The target is a thioredoxin-like fold domain-containing protein from Burkholderiales.

Target sequence: MKTLATLFLIAACAMNMPARASNDSCFDDKYLQKLQSKSQQRGTLVYVWSPRMVYSMQNVAVAARAAAAAGLDFVALHDMRVPSNELLQVRQRITELPAQMDLATPPFVSPLDSSLALCSQKLLEHEALRHFPTAFVITARGMHPQPLVGAMPWGAWVSSIDQRLQQP

Starting minibinder: MSIKEKLKYYAERPEKVLELLKELKELKKKGELEPYKKEIAEFIRENVGSVYVEGKLASDDEQIEFFLGQ

Folding the sequences together gives this model.
Amino acid sequence: MKTLATLFLIAACAMNMPARASNDSCFDDKYLQKLQSKSQQRGTLVYVWSPRMVYSMQNVAVAARAAAAAGLDFVALHDMRVPSNELLQVRQRITELPAQMDLATPPFVSPLDSSLALCSQKLLEHEALRHFPTAFVITARGMHPQPLVGAMPWGAWVSSIDQRLQQP
Amino acid sequence: MSIKEKLKYYAERPEKVLELLKELKELKKKGELEPYKKEIAEFIRENVGSVYVEGKLASDDEQIEFFLGQ
Repeated sequence: MKTLATLFLIAACAMNMPARASNDSCFDDKYLQKLQSKSQQRGTLVYVWSPRMVYSMQNVAVAARAAAAAGLDFVALHDMRVPSNELLQVRQRITELPAQMDLATPPFVSPLDSSLALCSQKLLEHEALRHFPTAFVITARGMHPQPLVGAMPWGAWVSSIDQRLQQP
Repeated sequence: MSIKEKLKYYAERPEKVLELLKELKELKKKGELEPYKKEIAEFIRENVGSVYVEGKLASDDEQIEFFLGQ
């Protein structure tokens, strides 16, 4: 029973994404405050994506690499306000970005696999979250008032992150 | 079916966005996109994502051109 039941249970849990979709794994206002209180760390790029928004799924790896190049931690948050109960199926149907989008850097563990649910009311209320992707630079000085809005190529991610780090 | 009705159909079926892309490319080849550019750009922003071009959010034309690969 345990061996066979475990195999069936693992398959069902994987399709429902139990590790990433657990109610204990959400990014709330307490988590956001914790990121801001890390005064010794350079900062965090918080990247908001939606399973409905293919560009936000396709561009996450480029954004994560740009954050790493800037010495930032990276946190992906998925917006559950858009009805989708089947995140894995949506990811499997990701279309290619148009040729103008530079995704030149394979292969990393997909940042979507470690995404947290967006539960922060401060972020959910932000006007920029009508666009996907949207990212926030968060440092010990707080959340930069100008988010990074829209999918963009590598160079634009790098320059935009640098601008927020230099201009508090 | 009107273009507005087609866009609503695809908004409810995100897995079929590649089929919409192919249909819009054909309409562009026929020169038939122009009357629907605003609706198409809004659909893309609401159901595919927003794009940042040349230091700002893409215009309707830029959003459509990015989606079609122009």

Nothing here was tested at the bench; the structures and all effects on binding are computed predictions.

The first candidate was Glu46Val/Ser50Phe. Binder Glu46 only grazed target Arg52 and Met53, while Ser50 hydrogen-bonded to target His131 and paired backbones with Phe132 and Ala151. Honestly, the mutant looked like a big step backward in predicted binding. No reliable complex emerged, perhaps because phenylalanine lacks serine's hydroxyl and needs far more room.

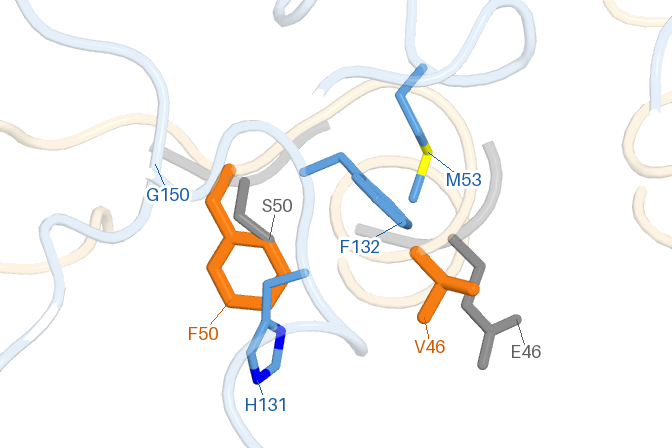
Ser50Phe/Glu46Val near target Met53, His131 and Phe132, with old side chains gray, new ones orange and target residues blue. Each close-up shows one of several predicted models, with close polar atoms joined by dashes; the text goes by what most predictions agree on, which may be fewer bonds.

Next came Glu46Gly/Leu57Phe, replacing the same glutamate and a loop leucine that rested on target His131 and Val149. Introduced into the binder, the pair gave a badly compromised predicted affinity. Phe57 kept His131 but lost Val149. That may have mattered, though glycine could also have destabilized helix 3.

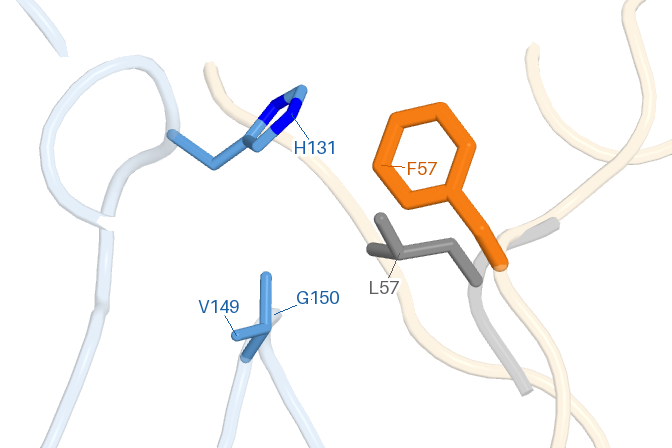
Leu57Phe beside target His131 and Val149.

In Asn47Asp/Phe66Ile, the original asparagine hydrogen-bonded to target Arg52, and the phenylalanine lay against target Tyr55 and Gln100. Here's what the pair did in the model: it lowered affinity sharply. The binder had no convincing placement. Aspartate should suit an arginine partner, so the missing aromatic ring was my suspect.

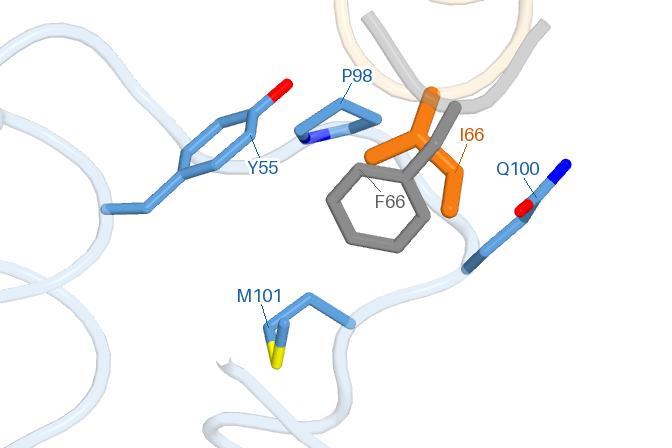
Phe66Ile, overlaid on the earlier pose, near target Tyr55 and Gln100.

Glu65Asp/Phe66Tyr changed that same ring and a neighbor with no lasting target contact. This variant was predicted to be about as able to bind as the start, which remained the best design so far. Tyr66 kept target Tyr55 and Gln100 and added Leu103, while binder Arg45 settled against target His131. Keeping a ring apparently preserved the fit, but the extra contacts brought no clear gain.

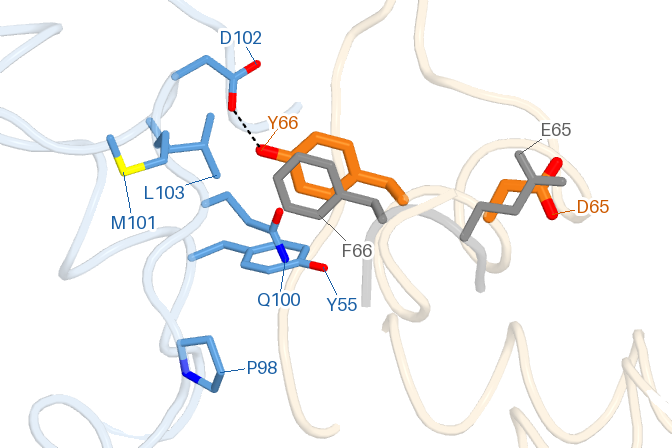
Phe66Tyr/Glu65Asp with target Tyr55, Gln100 and Leu103.

Glu15Gln/Arg45Gly/Asn47Tyr/Phe66Val again altered binder Asn47 and Phe66, plus Glu15 and Arg45, which brushed target Arg93 and Met53 respectively. It left the predicted hold on the target much looser than the starting design's. No dependable pose remained. Losing the ring, losing asparagine's hydrogen bond or putting glycine in a helix could each have contributed.

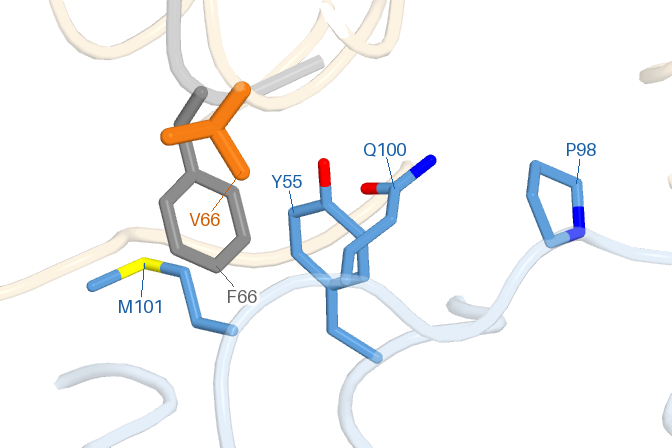
Phe66Val near target Tyr55 and Gln100.

Ile44Lys/Gln63Ser replaced two helix residues that only skimmed target Tyr55. Honestly, this mutant looked like a major setback in the prediction. The complex was unresolved, which such faint contacts do not explain. Possibly Ile44 supported the binder's own core, where a charge would be costly.

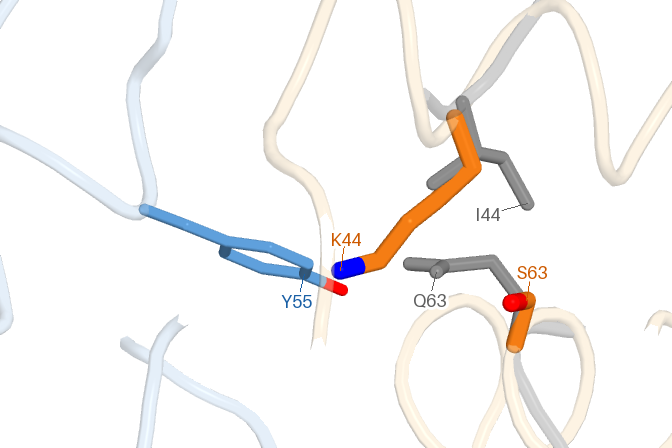
Ile44Lys/Gln63Ser, overlaid on the earlier pose, beside target Tyr55.

Then came Glu15Asp/Tyr52Gln. Binder Glu15 grazed target Arg93, while Tyr52 lay on target Gly150, Met152 and Ala156 and paired backbones with Ala151. Together they gave an improved predicted affinity, making this the best design so far. Gln52 kept the backbone pairing, packed against target Val149 and Met152, and hydrogen-bonded to the Val149 backbone. Asp15 still only grazed Arg93, so the likelier explanation was glutamine's amide satisfying an exposed backbone group.

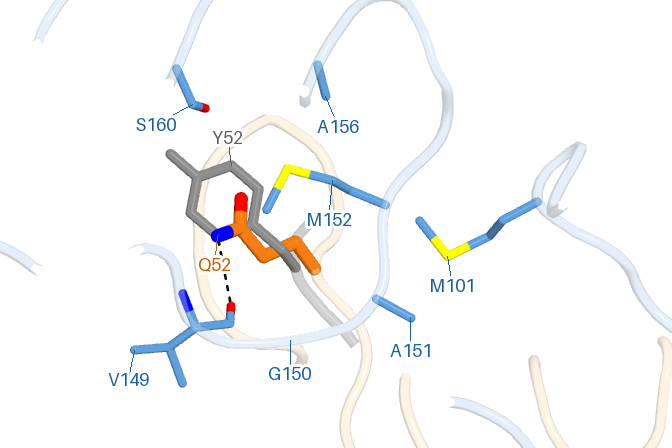
Tyr52Gln among target Val149, Ala151, Met152 and Ala156.

On that background, Gln52Tyr/Gln63Asp swapped out the glutamine bonded to target Val149 and another that skimmed target Tyr55. Here's what that did to computed affinity: it cut it steeply. No credible pose was found. Tyrosine had been tolerated at binder position 52 originally, so Asp63 may well have added to the damage.

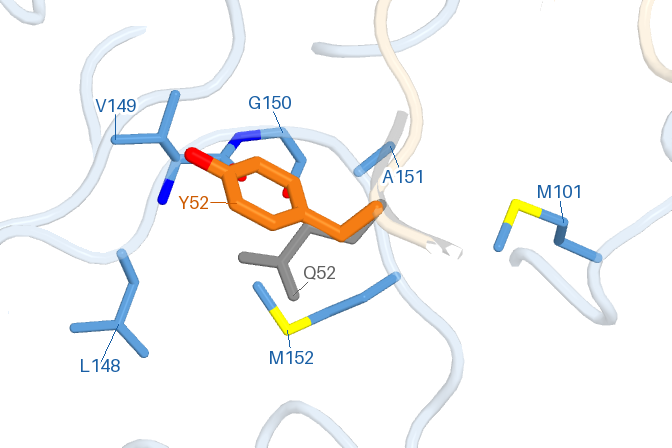
Gln52Tyr, overlaid on the earlier pose, near target Val149, Ala151 and Met152.

In Asp15Asn/Leu21Arg/Glu46Gln/Glu65Ile, binder Leu21 had rested on target Pro98, Asp15 and Glu46 made glancing contacts, and Glu65 made no steady ones. The variant was expected to bind about as well as the best design so far and was not carried forward. Asn15 and Gln46 formed hydrogen bonds involving backbone atoms with target Arg93 and Arg52 respectively, while Arg21 largely let go of Pro98. Gains and losses may have cancelled.

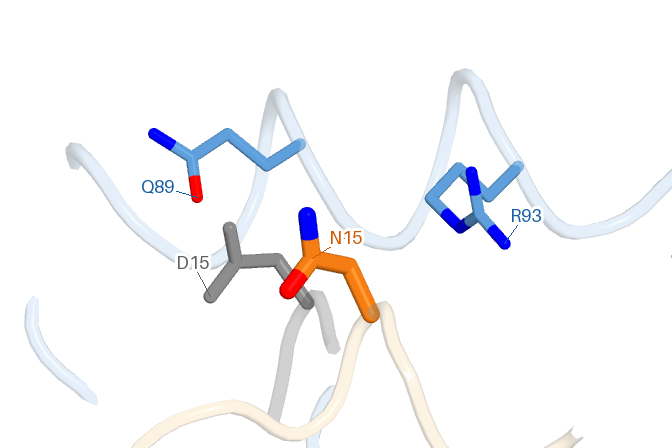
Asp15Asn beside target Gln89 and Arg93.

Val48Thr/Gly49Ser/Ser50Glu/Leu57Ile changed the end of helix 3 and the following loop. Binder Val48 paired backbones with target Val54 and Tyr55, Gly49 sat near target Met53, Tyr55 and Phe132, and Ser50 and Leu57 both met target His131. The modelled hold became far looser, with no trustworthy pose. Backbone pairing needs a close approach, which larger side chains at 49 and 50 could have blocked.

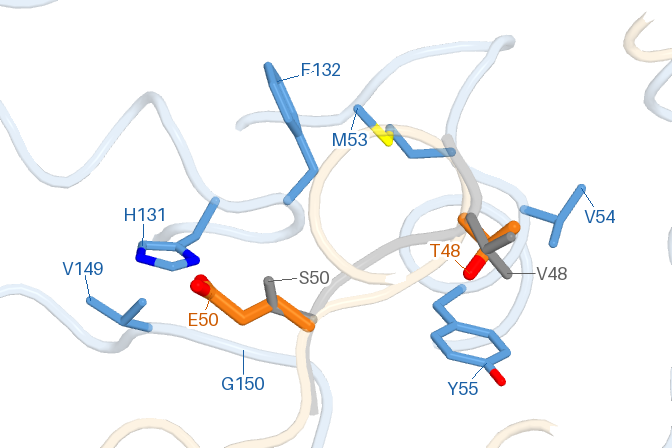
Ser50Glu/Val48Thr, overlaid on the earlier pose, with target Val54, Tyr55, His131 and Phe132.

Leu18Gly/Leu21Met/Ile44Met/Val48Leu replaced leucines packed on target Leu97 and Pro98, along with Ile44 and Val48 beside target Tyr55. Honestly, the predicted binding looked much worse. Leu48 kept the backbone pairing and binder Phe67 gained Tyr55, but Gly18 hardly reached Leu97 and neither methionine held a contact. Binder Val51 also lost target Tyr55, and Gln52 stopped packing on target Val149. The overall loss of hydrophobic packing was a plausible cause.

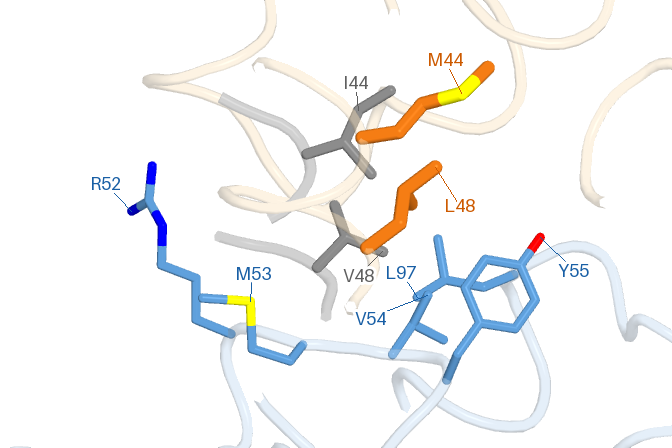
Val48Leu/Ile44Met near target Val54, Tyr55 and Leu97.

Next was Asp15Glu/Leu18Phe/Phe66Tyr/Phe67Leu. Binder Asp15 brushed target Arg93, Leu18 packed on Leu97, Phe66 covered Tyr55, Gln100, Met101 and Leu103, and Phe67 skimmed Tyr55 and Leu97. Introduced into the binder, the set improved predicted affinity and became the best design so far. Phe18 stayed on target Leu97, Leu67 packed on Tyr55, and Tyr66 traded Met101 for a hydrogen bond to Asp102. Binder Val51 gained target Ala151, although Gln52 lost its packing on Val149 and Glu15 sat near the like-charged target Glu86. Phe66Tyr had made little difference alongside Glu65Asp, so the benefit may have come from the combination.

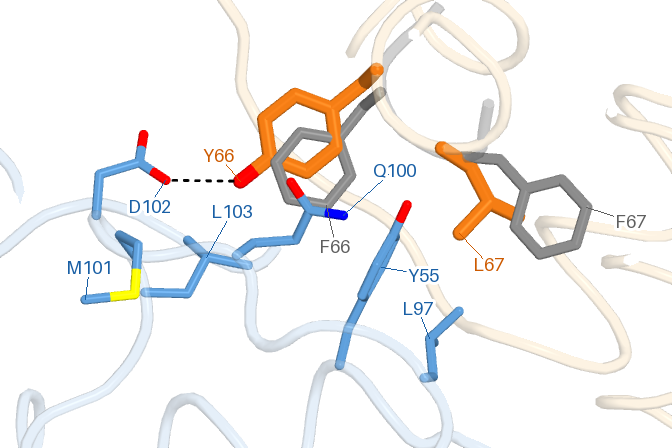
Phe66Tyr/Phe67Leu with target Tyr55, Gln100, Asp102 and Leu103.

From there, Pro14Glu/Gly49Met/Ser50Tyr/Leu57Tyr replaced a proline grazing target Arg52 and three loop residues near target His131 and Phe132. Here's what the model made of it: affinity fell drastically. The binder found no settled position, again consistent with too little room for bulk at 49 and 50.

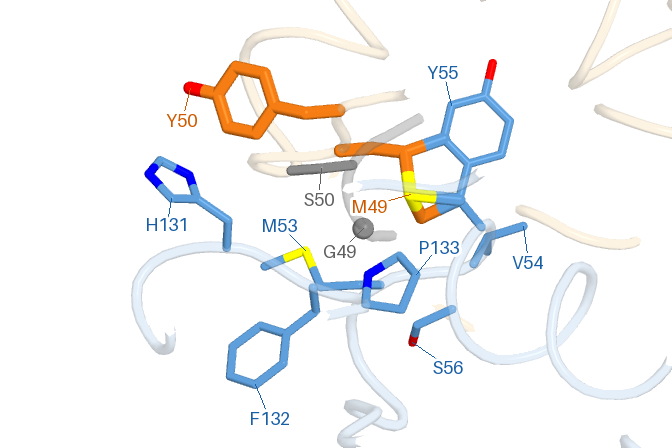
Ser50Tyr/Gly49Met near target Met53, Tyr55, His131 and Phe132.

In Phe18Leu/Leu21Met/Lys22Met/Tyr66Ser, binder Phe18 had packed on target Leu97, Leu21 grazed it, Lys22 had no steady partner, and Tyr66 spanned target Tyr55, Gln100, Asp102 and Leu103. The variant was predicted to be far less able to bind, and its pose was uncertain. Leucine had served at 18 before, which pointed toward serine being too small to replace the ring at 66.

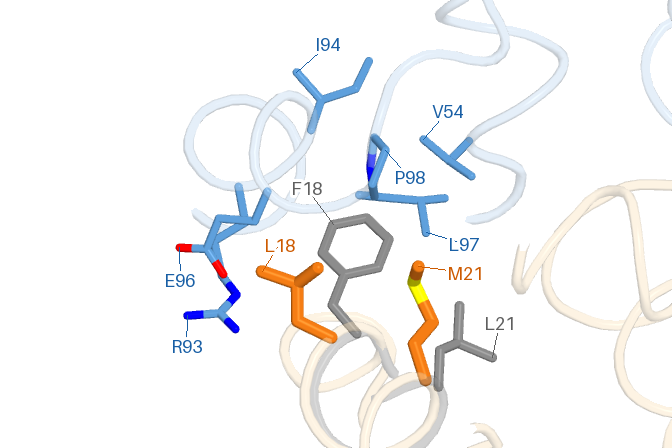
Phe18Leu/Leu21Met, overlaid on the earlier pose, near target Leu97 and Pro98.

Glu15Phe/Glu19Asp/Arg45Tyr/Leu57Phe changed the glutamate near target Glu86, another without steady contacts, an arginine brushing target Met53 and His131, and the leucine on target His131 and Val149. It left the computed hold much looser. Yet Phe15 packed on target Glu86 and Val90, Phe57 kept both partners, and Tyr45 grazed target Arg130. These contacts did not explain the drop.

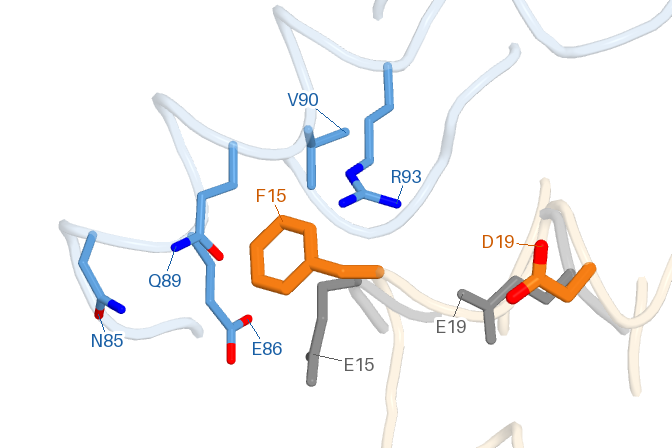
Glu15Phe/Glu19Asp beside target Glu86, Val90 and Arg93.

Phe18Met/Glu19Met/Gln52Leu/Leu57Phe altered binder Glu19, which faced no steady partner, and the residues meeting target Leu97, the Val149 backbone and His131. Honestly, the mutant looked like a long step backward in the model, which could not place it reliably. Leucine's side chain cannot make glutamine's hydrogen bond, though Phe57, already seen in poor candidates, was also suspect.

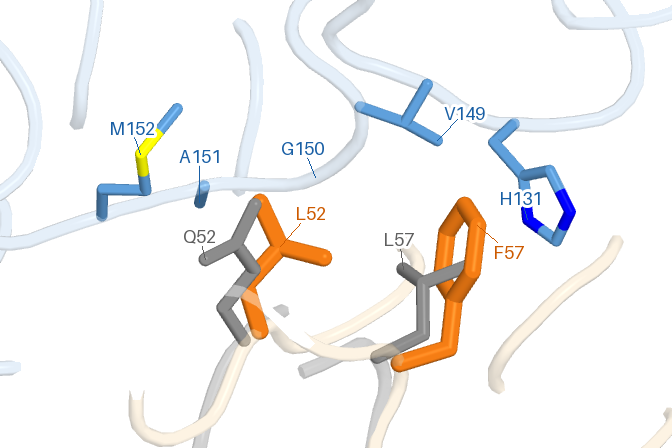
Gln52Leu/Leu57Phe, overlaid on the earlier pose, with target His131, Val149 and Met152.

Phe18His/Glu19Asp/Val51Ala/Gln52Tyr revisited binder positions 18, 19 and 52 and changed the valine bridging target Tyr55 and Ala151. The set gave a severely compromised predicted affinity and no clear binding mode. A more polar ring against target Leu97 and a shorter side chain at 51 probably both offered less hydrophobic contact.

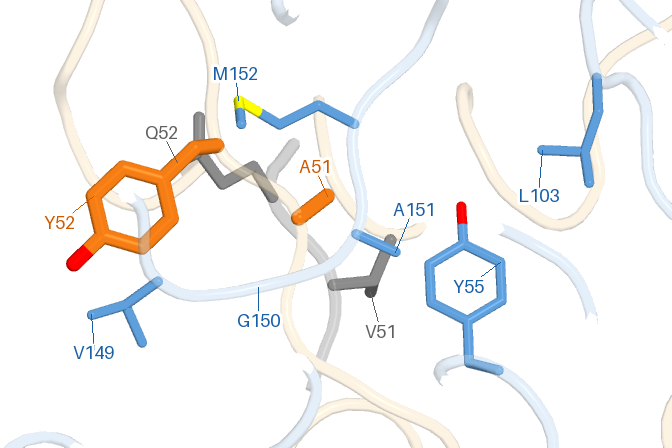
Gln52Tyr/Val51Ala near target Tyr55, Val149 and Ala151.

In Arg45Asn/Val48Leu/Gly49Asn/Gln52Tyr, binder Arg45 and Gly49 had made light contacts around target Met53, while Val48 and Gln52 paired with the target's backbone. Here's what it did to predicted affinity: it lowered it greatly. No pose held up. Leu48 and Tyr52 had each appeared in docked designs, so I suspected Asn49, since glycine can adopt turns that other residues find harder.

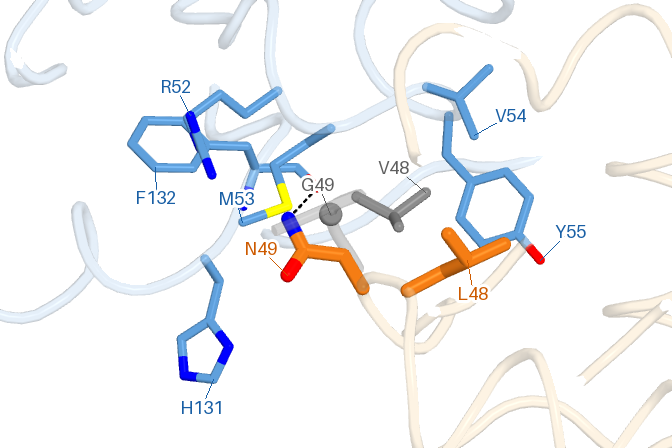
Val48Leu/Gly49Asn near target Val54, Tyr55 and Phe132.

Ala11Val/Gly49Ala/Gln52Asp/Leu67Ser replaced an alanine whose backbone bonded to target Arg52, the loop glycine, the glutamine at target Val149 and the leucine on target Tyr55. This variant was expected to be much less able to bind, and it had no reliable pose. Aspartate cannot normally donate a hydrogen bond as glutamine can, and serine offers little hydrophobic surface, though neither effect was isolated.

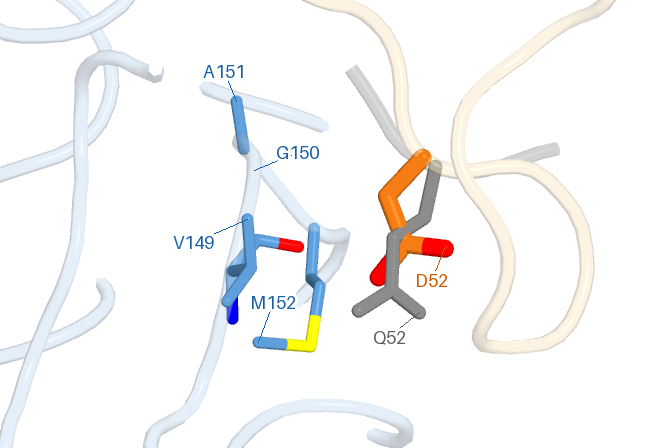
Gln52Asp, overlaid on the earlier pose, beside target Val149, Ala151 and Met152.

The best design overall carried Leu18Phe/Tyr52Gln/Phe66Tyr/Phe67Leu, with position 15 back to glutamate. It was predicted to bind far better than the start, with a confidently modelled interface.

Final sequence: MSIKEKLKYYAERPEKVFELLKELKELKKKGELEPYKKEIAEFIRENVGSVQVEGKLASDDEQIEYLLGQ

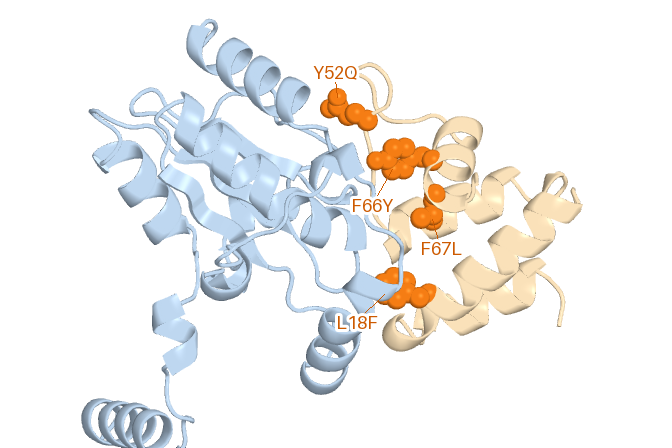
The final complex, with the target pale blue, the binder pale orange and side chains that differ from the start as orange spheres.

For this target, the predictions favor a binder that pairs backbones through positions 48, 50 and 52 with target Val54, Tyr55, Phe132 and Ala151. That stretch seems to need valine at 48, glycine at 49, a small hydroxyl at 50 for target His131, valine at 51, and glutamine at 52 for the target's Val149 backbone. Around it, they favor a large hydrophobic residue at binder position 18 against target Leu97, leucine at 57 against His131 and Val149, a ring at 66 over Tyr55 and Leu103 (tyrosine can also reach Asp102), and leucine at 67 on Tyr55. Binder Asn47 and the Ala11 backbone supply hydrogen bonds to target Arg52.

The changes to avoid appear to be added bulk at binder positions 49, 50 or 57, loss of the ring at 66, glycine in the helices, and small or polar replacements for the hydrophobic contacts. Every candidate combined substitutions, so these preferences for individual positions remain inferences.